Antibody substitutions against a polymerase beta nucleotidyltransferase domain

The target is a polymerase beta nucleotidyltransferase domain-containing protein from the Patescibacteria group: MIKRKYLKEITKTICRIQPNKNAQFFIYGSSLIKKRFGDVDLGIMGDVKKVDIIKLKEEFTNSTLPYFVDVVNFNTASKAFKENVFNKKIVWIKP

The starting Fv, with heavy (HC) and light (LC) chains each numbered sequentially: VH: EVQLQQSGPVLVKPGASVKISCKASGYTFTIYAMHWVRQSNGKSLEWIGRIEPSKGSTSYKHNFKDKASLTVDKSSSTAYMELHSLTSEDSAVYYCARILLDYWGQGTTLTVSS VL: QAVVTQESALTTSPGETVTLTCRSSTGEDAEDQRFNWVQEKPDHLFTGLIAGTSRRLPGVPARFSGSLIGDKAALTITGAQTEDEAIYFCALMHGKLYVFGGGTKLTVL

Predicted complex (target, then binder):
Amino acid sequence: MIKRKYLKEITKTICRIQPNKNAQFFIYGSSLIKKRFGDVDLGIMGDVKKVDIIKLKEEFTNSTLPYFVDVVNFNTASKAFKENVFNKKIVWIKP
Amino acid sequence: EVQLQQSGPVLVKPGASVKISCKASGYTFTIYAMHWVRQSNGKSLEWIGRIEPSKGSTSYKHNFKDKASLTVDKSSSTAYMELHSLTSEDSAVYYCARILLDYWGQGTTLTVSS
Amino acid sequence: QAVVTQESALTTSPGETVTLTCRSSTGEDAEDQRFNWVQEKPDHLFTGLIAGTSRRLPGVPARFSGSLIGDKAALTITGAQTEDEAIYFCALMHGKLYVFGGGTKLTVL
């Protein structure tokens, strides 16, 4: 399970990008369930610019977080994948 | 495929400056910080510094702050390290490495000889 | 100043499982730290093995794995090969900086 201090740092990173009002961000996957995990999955959907996705990838690649943050664009994801993710625990991030 | 190609070996006199290049290919250069590392006497690795290519932001190990200057040329996807006021103790093999330490250059041998 | 400590040398045999360890002096929990493992073979050939403590990098054989054992980062080679004879460095990402251990020389006899 992801520690609150790192969730706050992820939230601050998203805020620095200054995303569009209707862009939506959420954490999903094993980081919400497992005690030990290597990656944090960050889902992005709604009114998201391609340039903002690239900026987020750069920010997380170069960050000091103890794990990787994988940025996934749900606007282009399959319906089956979205259904599988949203049928499980998620944590919305409000920048 | 990701490659980091460094400039060739250098032989210089004490007091000189040198500039080592590291040309990156096979990935988006601006997303990944570039680190510089040296290996003296074939054993220990010493971290020198890093540069974030998009902003040109640098961080240095304290003892290299006045020894090394890191720059990039985004248009050629090339990172540079300039080393100043060289002494024989700076003789080593110098490497560039991508931030994950996943890909390394082939190394640049620097020999500082009187 | 952070110090990263590794075994100086280990000996194993082909087919055996060997574990290399890496400890930082920071006093932080190992789960809050980011450790990388790098292999050095003859003629200064450096190859990344593990990033972020446990992520096996692309092209790295499945016999290599990264984990935490207590307060240490660990590199495990399950079924060592003669070609695995090399020097293995642990690197801690501490802030924006890397701190390297002294390296472990692995001999495979």
């Amino acid at each position: 399970m992801i520690k609150r201090k790192y969730l706050k740092e992820i939230t601050k990173t998203i805020c620095r990008i200054q995303p569009n009002k209707n862009a939506q961000f959420f954490i999903y996957g094993s980081s919400l369930i497992k005690k030990r995990f290597g990656d944090v999955d960050l889902g992005i959907m709604g009114d998201v610019k391609k340039v903002d996705i690239i900026k987020l990838k750069e920010e997380f690649t170069n960050s000091t977080l103890p794990y990787f943050v994988d940025v996934v664009n749900f606007n282009t994801a399959s319906k089956a994948f979205k259904e599988n993710v949203f049928n499980k625990k998620i944590v919305w991030i409000k920048p | 495929e990701v490659q980091l190609q460094q400039s060739g070996p250098v032989l210089v006199k004490p007091g000189a400056s040198v500039k080592i290049s590291c040309k990156a290919s096979g990935y988006t250069f601006t997303i990944y910080a570039m680190h510089w590392v040296r290996q003296s006497n074939g054993k220990s690795l010493e971290w020198i510094g890093r540069i974030e290519p998009s902003k040109g932001s640098t961080s240095y190990k304290h003892n290299f702050k006045d020894k090394a200057s890191l720059t990039v040329d985004k248009s050629s996807s090339t990172a540079y390290m300039e080393l100043h006021s060289l002494t024989s103790e700076d003789s080593a093999v110098y490497y560039c490495a991508r931030i994950l330490l996943d890909y390394w250059g082939q190394g640049t041998t620097l020999t500082v000889s009187s | 100043q952070a110090v990263v400590t590794q075994e100086s040398a280990l000996t194993t045999s082909p087919g055996e499982t060997v574990t290399l360890t890496c400890r930082s002096s920071t006093g932080e929990d190992a789960e809050d730290q980011r450790f990388n493992w790098v292999q050095e073979k003859p003629d200064h050939l450096f190859t990344g093995l593990i990033a972020g403590t446990s992520r096996r990098l692309p092209g790295v054989p499945a016999r290599f794995s990264g984990s935490l054992i207590g307060d240490k980062a660990a590199l495990t080679i399950t079924g060592a090969q003669t070609e695995d004879e090399a020097i293995y460095f642990c690197a801690l990402m501490h802030g924006k900086l890397y701190v390297f251990g002294g390296g472990t020389k692995l001999t495979v006899l």

Every structure and every effect on binding described here comes from computation, not from experiment.

The first step, HC I99W/LC D29E, is predicted to weaken binding, so the starting Fv remains the parent sequence. HC I99 in CDR-H3 rests against target T61 and N62. Tryptophan keeps T61 and hydrogen-bonds to its backbone but gives up N62, while HC I31 loses its packing against T61. The large ring may fit poorly, outweighing a new salt bridge from LC E29 in CDR-L1 to target K3.

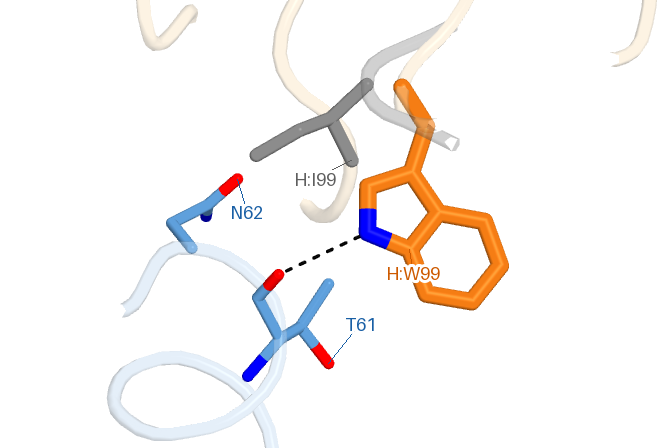
HC I99W beside target T61 and N62, with the old side chain gray, the new one orange and target residues blue. Throughout, dashed lines are the polar contacts of just the one model drawn; a bond that most other predictions lack is treated as absent in the text.

HC T30S/L100A is predicted to be roughly neutral and is not kept. Either residue at HC 30, in CDR-H1, only grazes target E58. Alanine in CDR-H3 gives up most of leucine's contact with target F68, while HC I31 gains contact with target E58. The leucine may be dispensable, or the changes may offset each other.

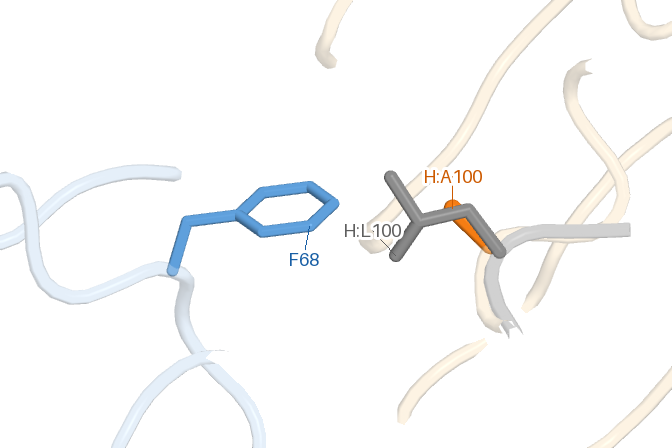
HC L100A next to target F68.

With HC Y32R/I99M and LC D32N, the modelled interaction gets much weaker. The variant cannot be placed reliably, so only the old contacts offer clues. Both HC residues lie against target T61, and LC D32 pairs with target K3 through a charge that asparagine lacks.

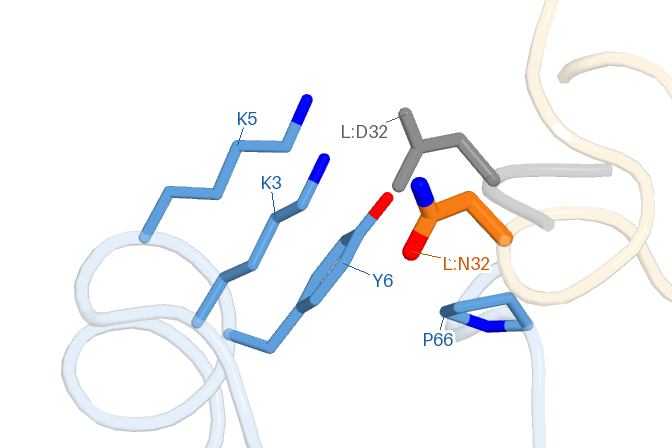
LC D32N with target K3, K5, Y6 and P66.

Combining HC S54Y with LC R34T/G52L is predicted to be strongly deleterious, and the binding geometry becomes uncertain. In the parent sequence, HC S54 in CDR-H2 hydrogen-bonds to target E58, LC R34 lies across target P66 and F68, and LC G52 just reaches F68. Threonine may be too short to replace arginine, but its effect is not isolated.

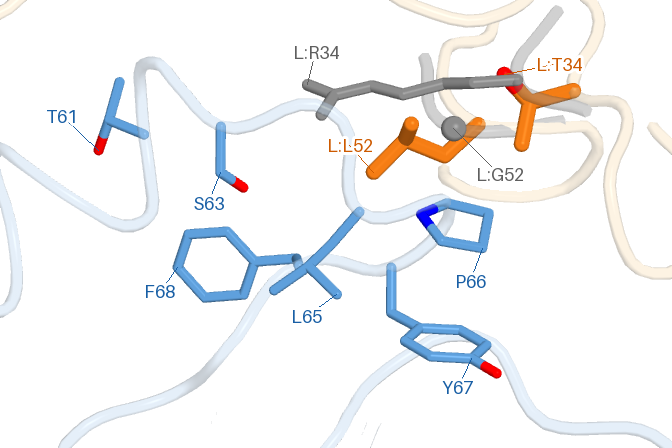
LC R34T/G52L near target P66, Y67 and F68.

The next step, HC K55L/LC G95D, is predicted to weaken binding greatly. Leucine cannot keep the CDR-H2 salt bridge to target E59, and aspartate adds charge and restricts the backbone where CDR-L3 skims target T64. Without a trustworthy complex, the cause stays open.

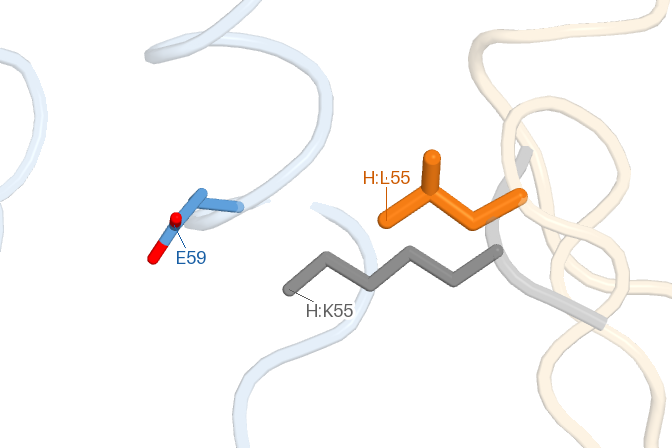
HC K55L and target E59.

HC I99G with LC R55K/H94Y makes the modelled interaction far weaker. Glycine abandons target T61 and N62, and HC I31 also comes away from T61. In CDR-L2, lysine preserves arginine's salt bridge to target D39 and its contact with F68, but not the bridge to D70. LC 94 has no persistent contact before or after. The emptied space beside target T61 is a plausible cause.

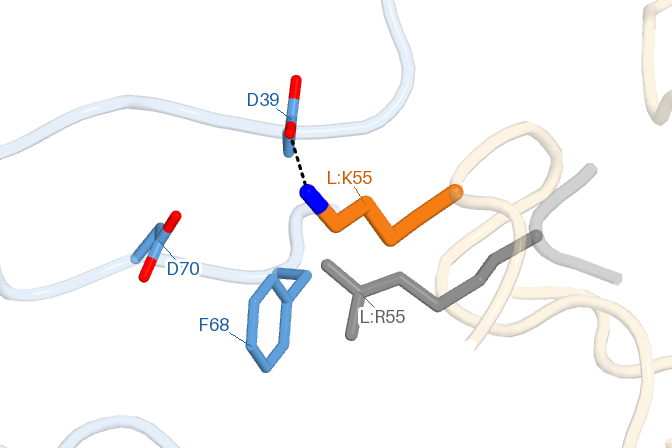
LC R55K among target D39, F68 and D70.

HC I31F/I99G is predicted to be deleterious. Phenylalanine in CDR-H1 reaches target I54, but the position loses its T61 contact and its backbone hydrogen bond to N62. Glycine again contributes no lasting contact, and HC R50 releases the target N62 backbone. A new hydrogen bond from LC R34 to the target S63 backbone apparently cannot compensate.

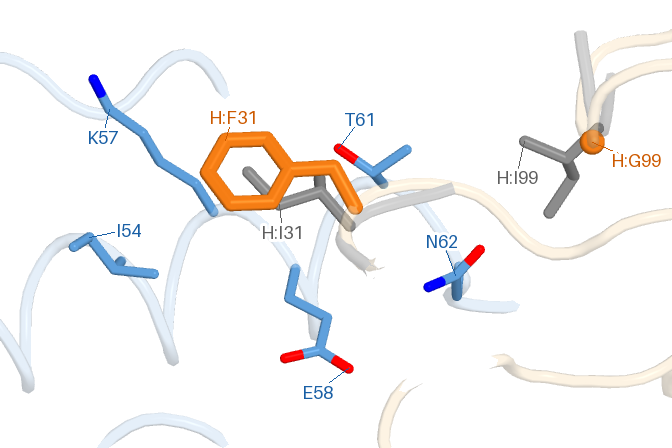
HC I31F/I99G along target I54, E58, T61 and N62.

For LC E31D/R55F/K96G, the modelled interaction weakens sharply, and no dependable arrangement emerges. The substitutions shorten the acid paired with target K3, remove the positive charge facing target D39 and D70, and delete a side chain at the edge of target T64. Disrupted charge pairing is a reasonable guess.

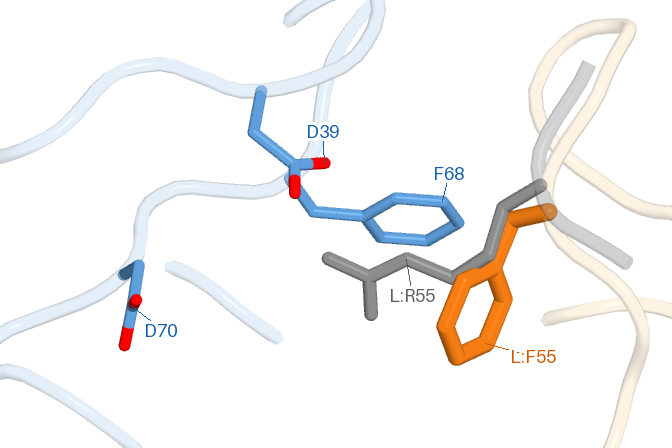
LC R55F with target D39, F68 and D70.

HC Y32L/LC E31D is predicted to weaken binding substantially. Leucine still meets target T61, as tyrosine does, but the shorter LC acid switches from target K3 to R36. Packing also disappears between HC I31 and target T61, and between LC R34 and target F68, suggesting that modest substitutions can shift both chains.

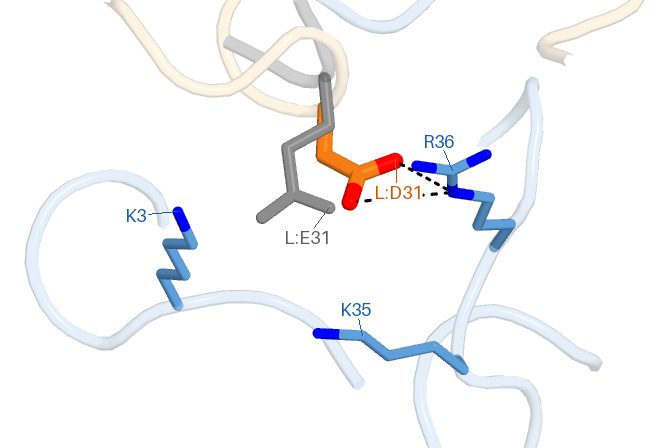
LC E31D with target K3, K35 and R36.

HC I31F/I99G together with LC M93F is predicted to be highly deleterious. The HC pair again removes the isoleucines around target T61, while LC 93 in CDR-L3, previously just brushing target S63, acquires a rigid ring. That ring may add to the damage, though the model is too uncertain to show how.

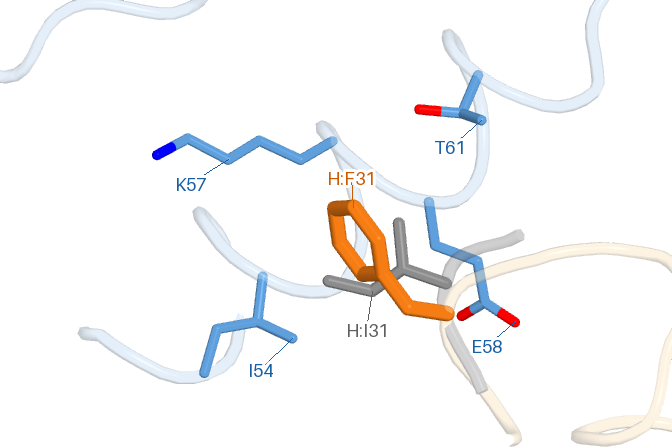
HC I31F near target I54, K57, E58 and T61.

The modelled interaction gets much weaker with HC R50G and LC D32E/M93I. Glycine loses the CDR-H2 hydrogen bond to the target N62 backbone, and isoleucine loses a marginal contact with target S63. LC E32 keeps its bonds to target K3 and Y6 and adds K5, but LC E31 moves from target K3 to R36 and LC R34 leaves target F68. The added salt bridge seems a poor trade for these losses.

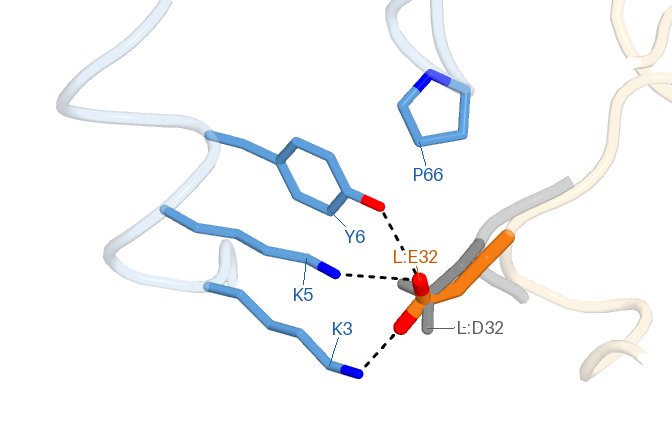
LC D32E beside target K3, K5, Y6 and P66.

HC A33P with LC S54P/R55Y is predicted to weaken binding severely, leaving the docking unresolved. HC A33 hydrogen-bonds through its backbone to target N62, an arrangement that proline, with no amide hydrogen, could disrupt. The other proline constrains CDR-L2 near target G38, and tyrosine cannot form arginine's salt bridges to target D39 and D70.

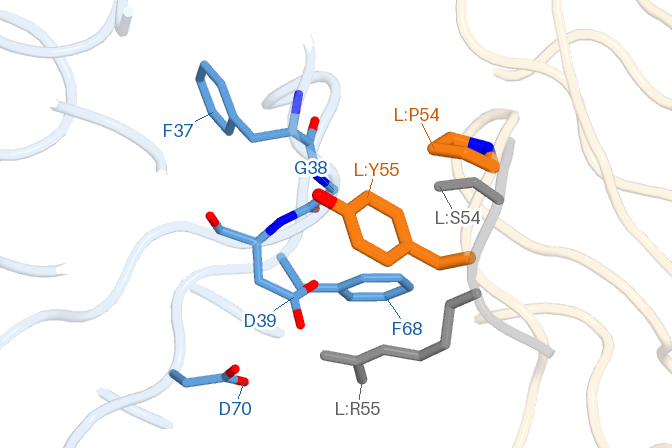
LC S54P/R55Y, overlaid on the parent sequence's pose, near target G38, D39, F68 and D70.

LC D32T/R34K/R55K is predicted to be very deleterious. Threonine removes the charge that engages target K3, and both arginines flanking target F68 become lysines, which keep the charge but lack the flat guanidinium group. The new contacts cannot be read with confidence, so no single substitution takes the blame.

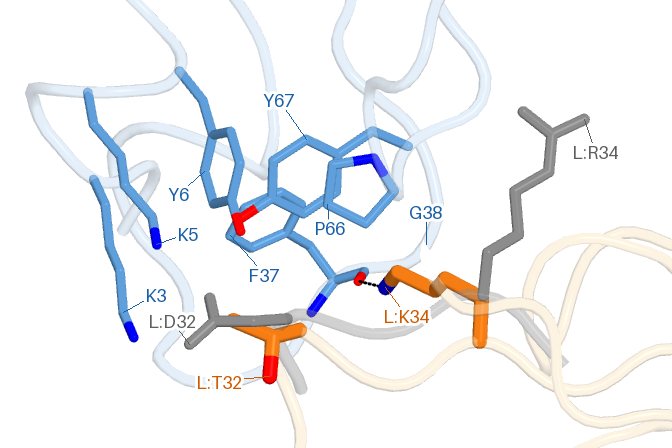
LC D32T/R34K near target K3, Y6, P66 and Y67.

HC K55L/L100P with LC R55K is predicted to strengthen binding, and all three substitutions enter the parent sequence. HC L55 gives up the salt bridge to target E59, and LC K55 retains target D39 and F68 but loses D70. Proline maintains leucine's contact with target F68, and LC M93 now settles against target T64. These contacts hardly explain the gain, although proline might usefully stiffen CDR-H3. Both position 55 substitutions appear in earlier losing steps, which suggests that their companions matter more there.

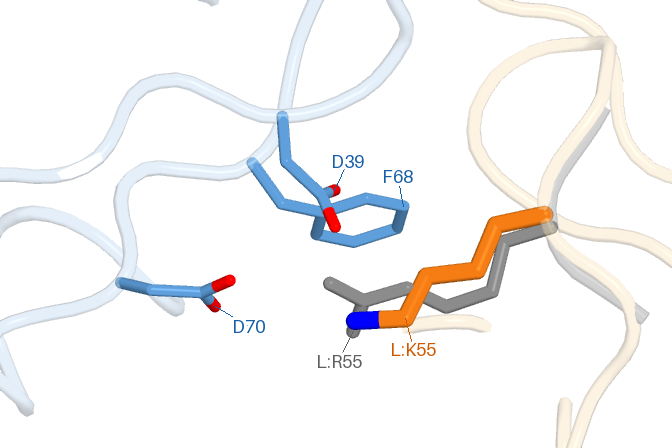
LC R55K facing target D39, F68 and D70.

On this new parent sequence, HC I31W/R50D/S54R makes the modelled interaction far weaker, with no credible placement. HC I31 touches target I54 and T61, and both it and HC R50 hydrogen-bond to target N62. A bulky ring and a charge reversal could disturb this cluster, whatever arginine might offer near target E58.

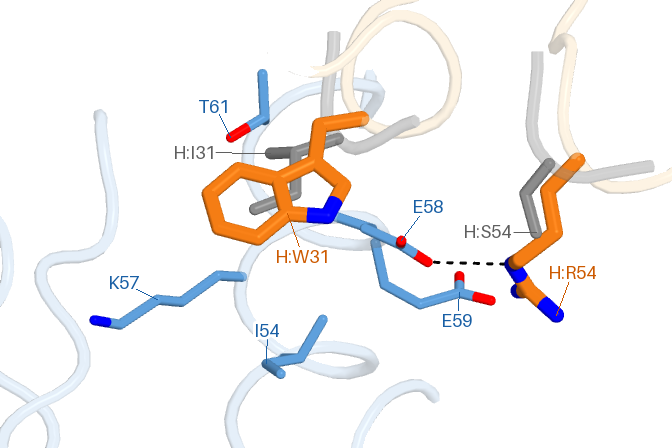
HC I31W/S54R along target I54, E58, E59 and T61.

HC T30V/I31S/E52P is predicted to weaken binding markedly. HC T30 has little contact to lose, but serine removes the hydrophobic bulk against target I54 and T61. Proline replaces a CDR-H2 glutamate that sits near the like-charged target E58 yet also leans on N62. Lost packing may outweigh any relief of repulsion, but the variant's orientation is too doubtful to confirm this.

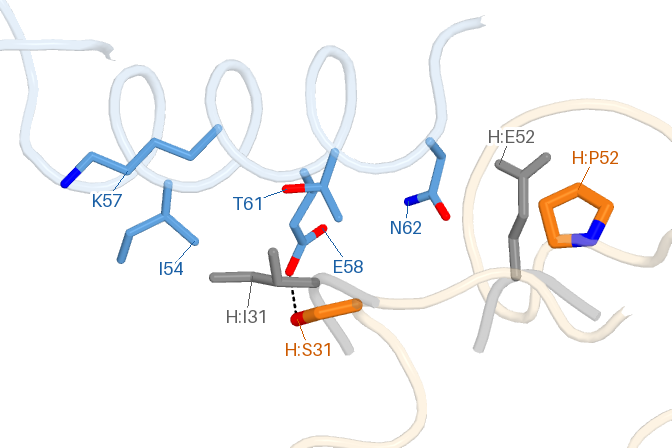
HC I31S/E52P with target I54, E58, T61 and N62.

With HC T30F/LC G52Y, the modelled interaction gets much stronger, and both substitutions are carried forward. Each position previously only skims the target. Now HC F30 lies against target I54, and LC Y52 in CDR-L2 covers target P66, Y67 and F68, while HC P100, LC R34 and LC A51 relinquish F68. LC R34 gains a hydrogen bond to the target S63 backbone, and LC D32 a salt bridge to target K5. The rings probably bury hydrophobic surface that the small residues leave exposed, though their contributions cannot be separated.

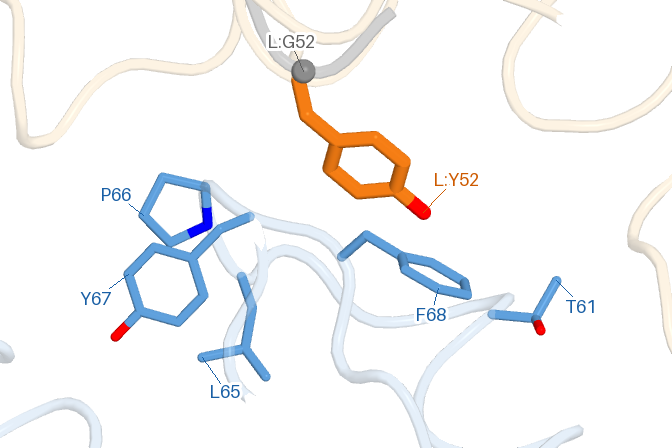
LC G52Y beside target P66, Y67 and F68.

HC I31L/Y32I/R50Y is predicted to be strongly deleterious and is discarded. Leucine keeps the backbone bond to target N62 but trades T61 for I54, while HC F30 loses I54. Isoleucine preserves the HC 32 contact with target T61. Tyrosine fails to replace arginine's hydrogen bond to the target N62 backbone, and HC E52 also leaves that residue, so a looser hold around N62 may contribute.

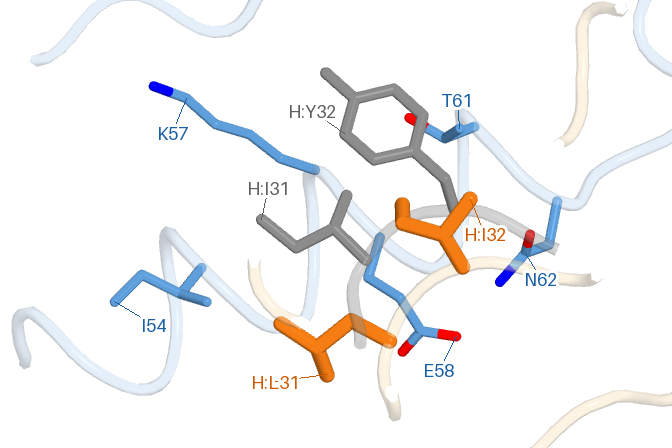
HC I31L/Y32I against target I54, E58, T61 and N62.

The best design carries HC T30F/K55L/L100P and LC G52Y/R55K, has a confidently modelled interface, and is predicted to bind much more strongly than the starting Fv: VH: EVQLQQSGPVLVKPGASVKISCKASGYTFFIYAMHWVRQSNGKSLEWIGRIEPSLGSTSYKHNFKDKASLTVDKSSSTAYMELHSLTSEDSAVYYCARIPLDYWGQGTTLTVSS VL: QAVVTQESALTTSPGETVTLTCRSSTGEDAEDQRFNWVQEKPDHLFTGLIAYTSKRLPGVPARFSGSLIGDKAALTITGAQTEDEAIYFCALMHGKLYVFGGGTKLTVL

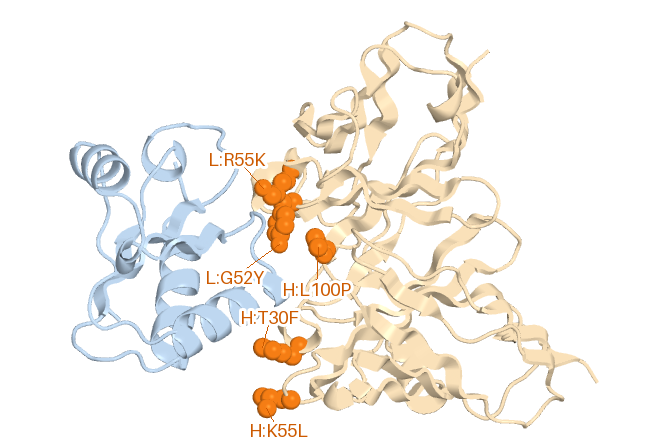
The whole final complex, with the target pale blue, the binder pale orange and side chains that differ from the start as orange spheres.

The predictions favor a heavy chain that fits closely around the target helix at T61 and N62. That means isoleucines at HC 31 and 99, tyrosine at HC 32, an undisturbed backbone at HC A33, and arginine at HC 50 to reach the target backbone. Every step altering these positions is predicted to be deleterious, although none changes one alone. On the light chain, they favor E31 and D32 facing the target's K3 and K5 patch, R34 bonding to the target backbone at S63 and L65, and a positive residue at LC 55 for target D39.

The largest predicted gain comes from aromatic rings introduced together at underused positions, HC F30 against target I54 and LC Y52 across target P66 to F68. Salt bridges to target E59 and D70 appear expendable, and HC 100 accepts proline. The predictions argue against hollowing out or overfilling the site around target T61 and N62, neutralizing or resizing the acids at LC 31 and 32, and gaining a salt bridge at the expense of existing packing.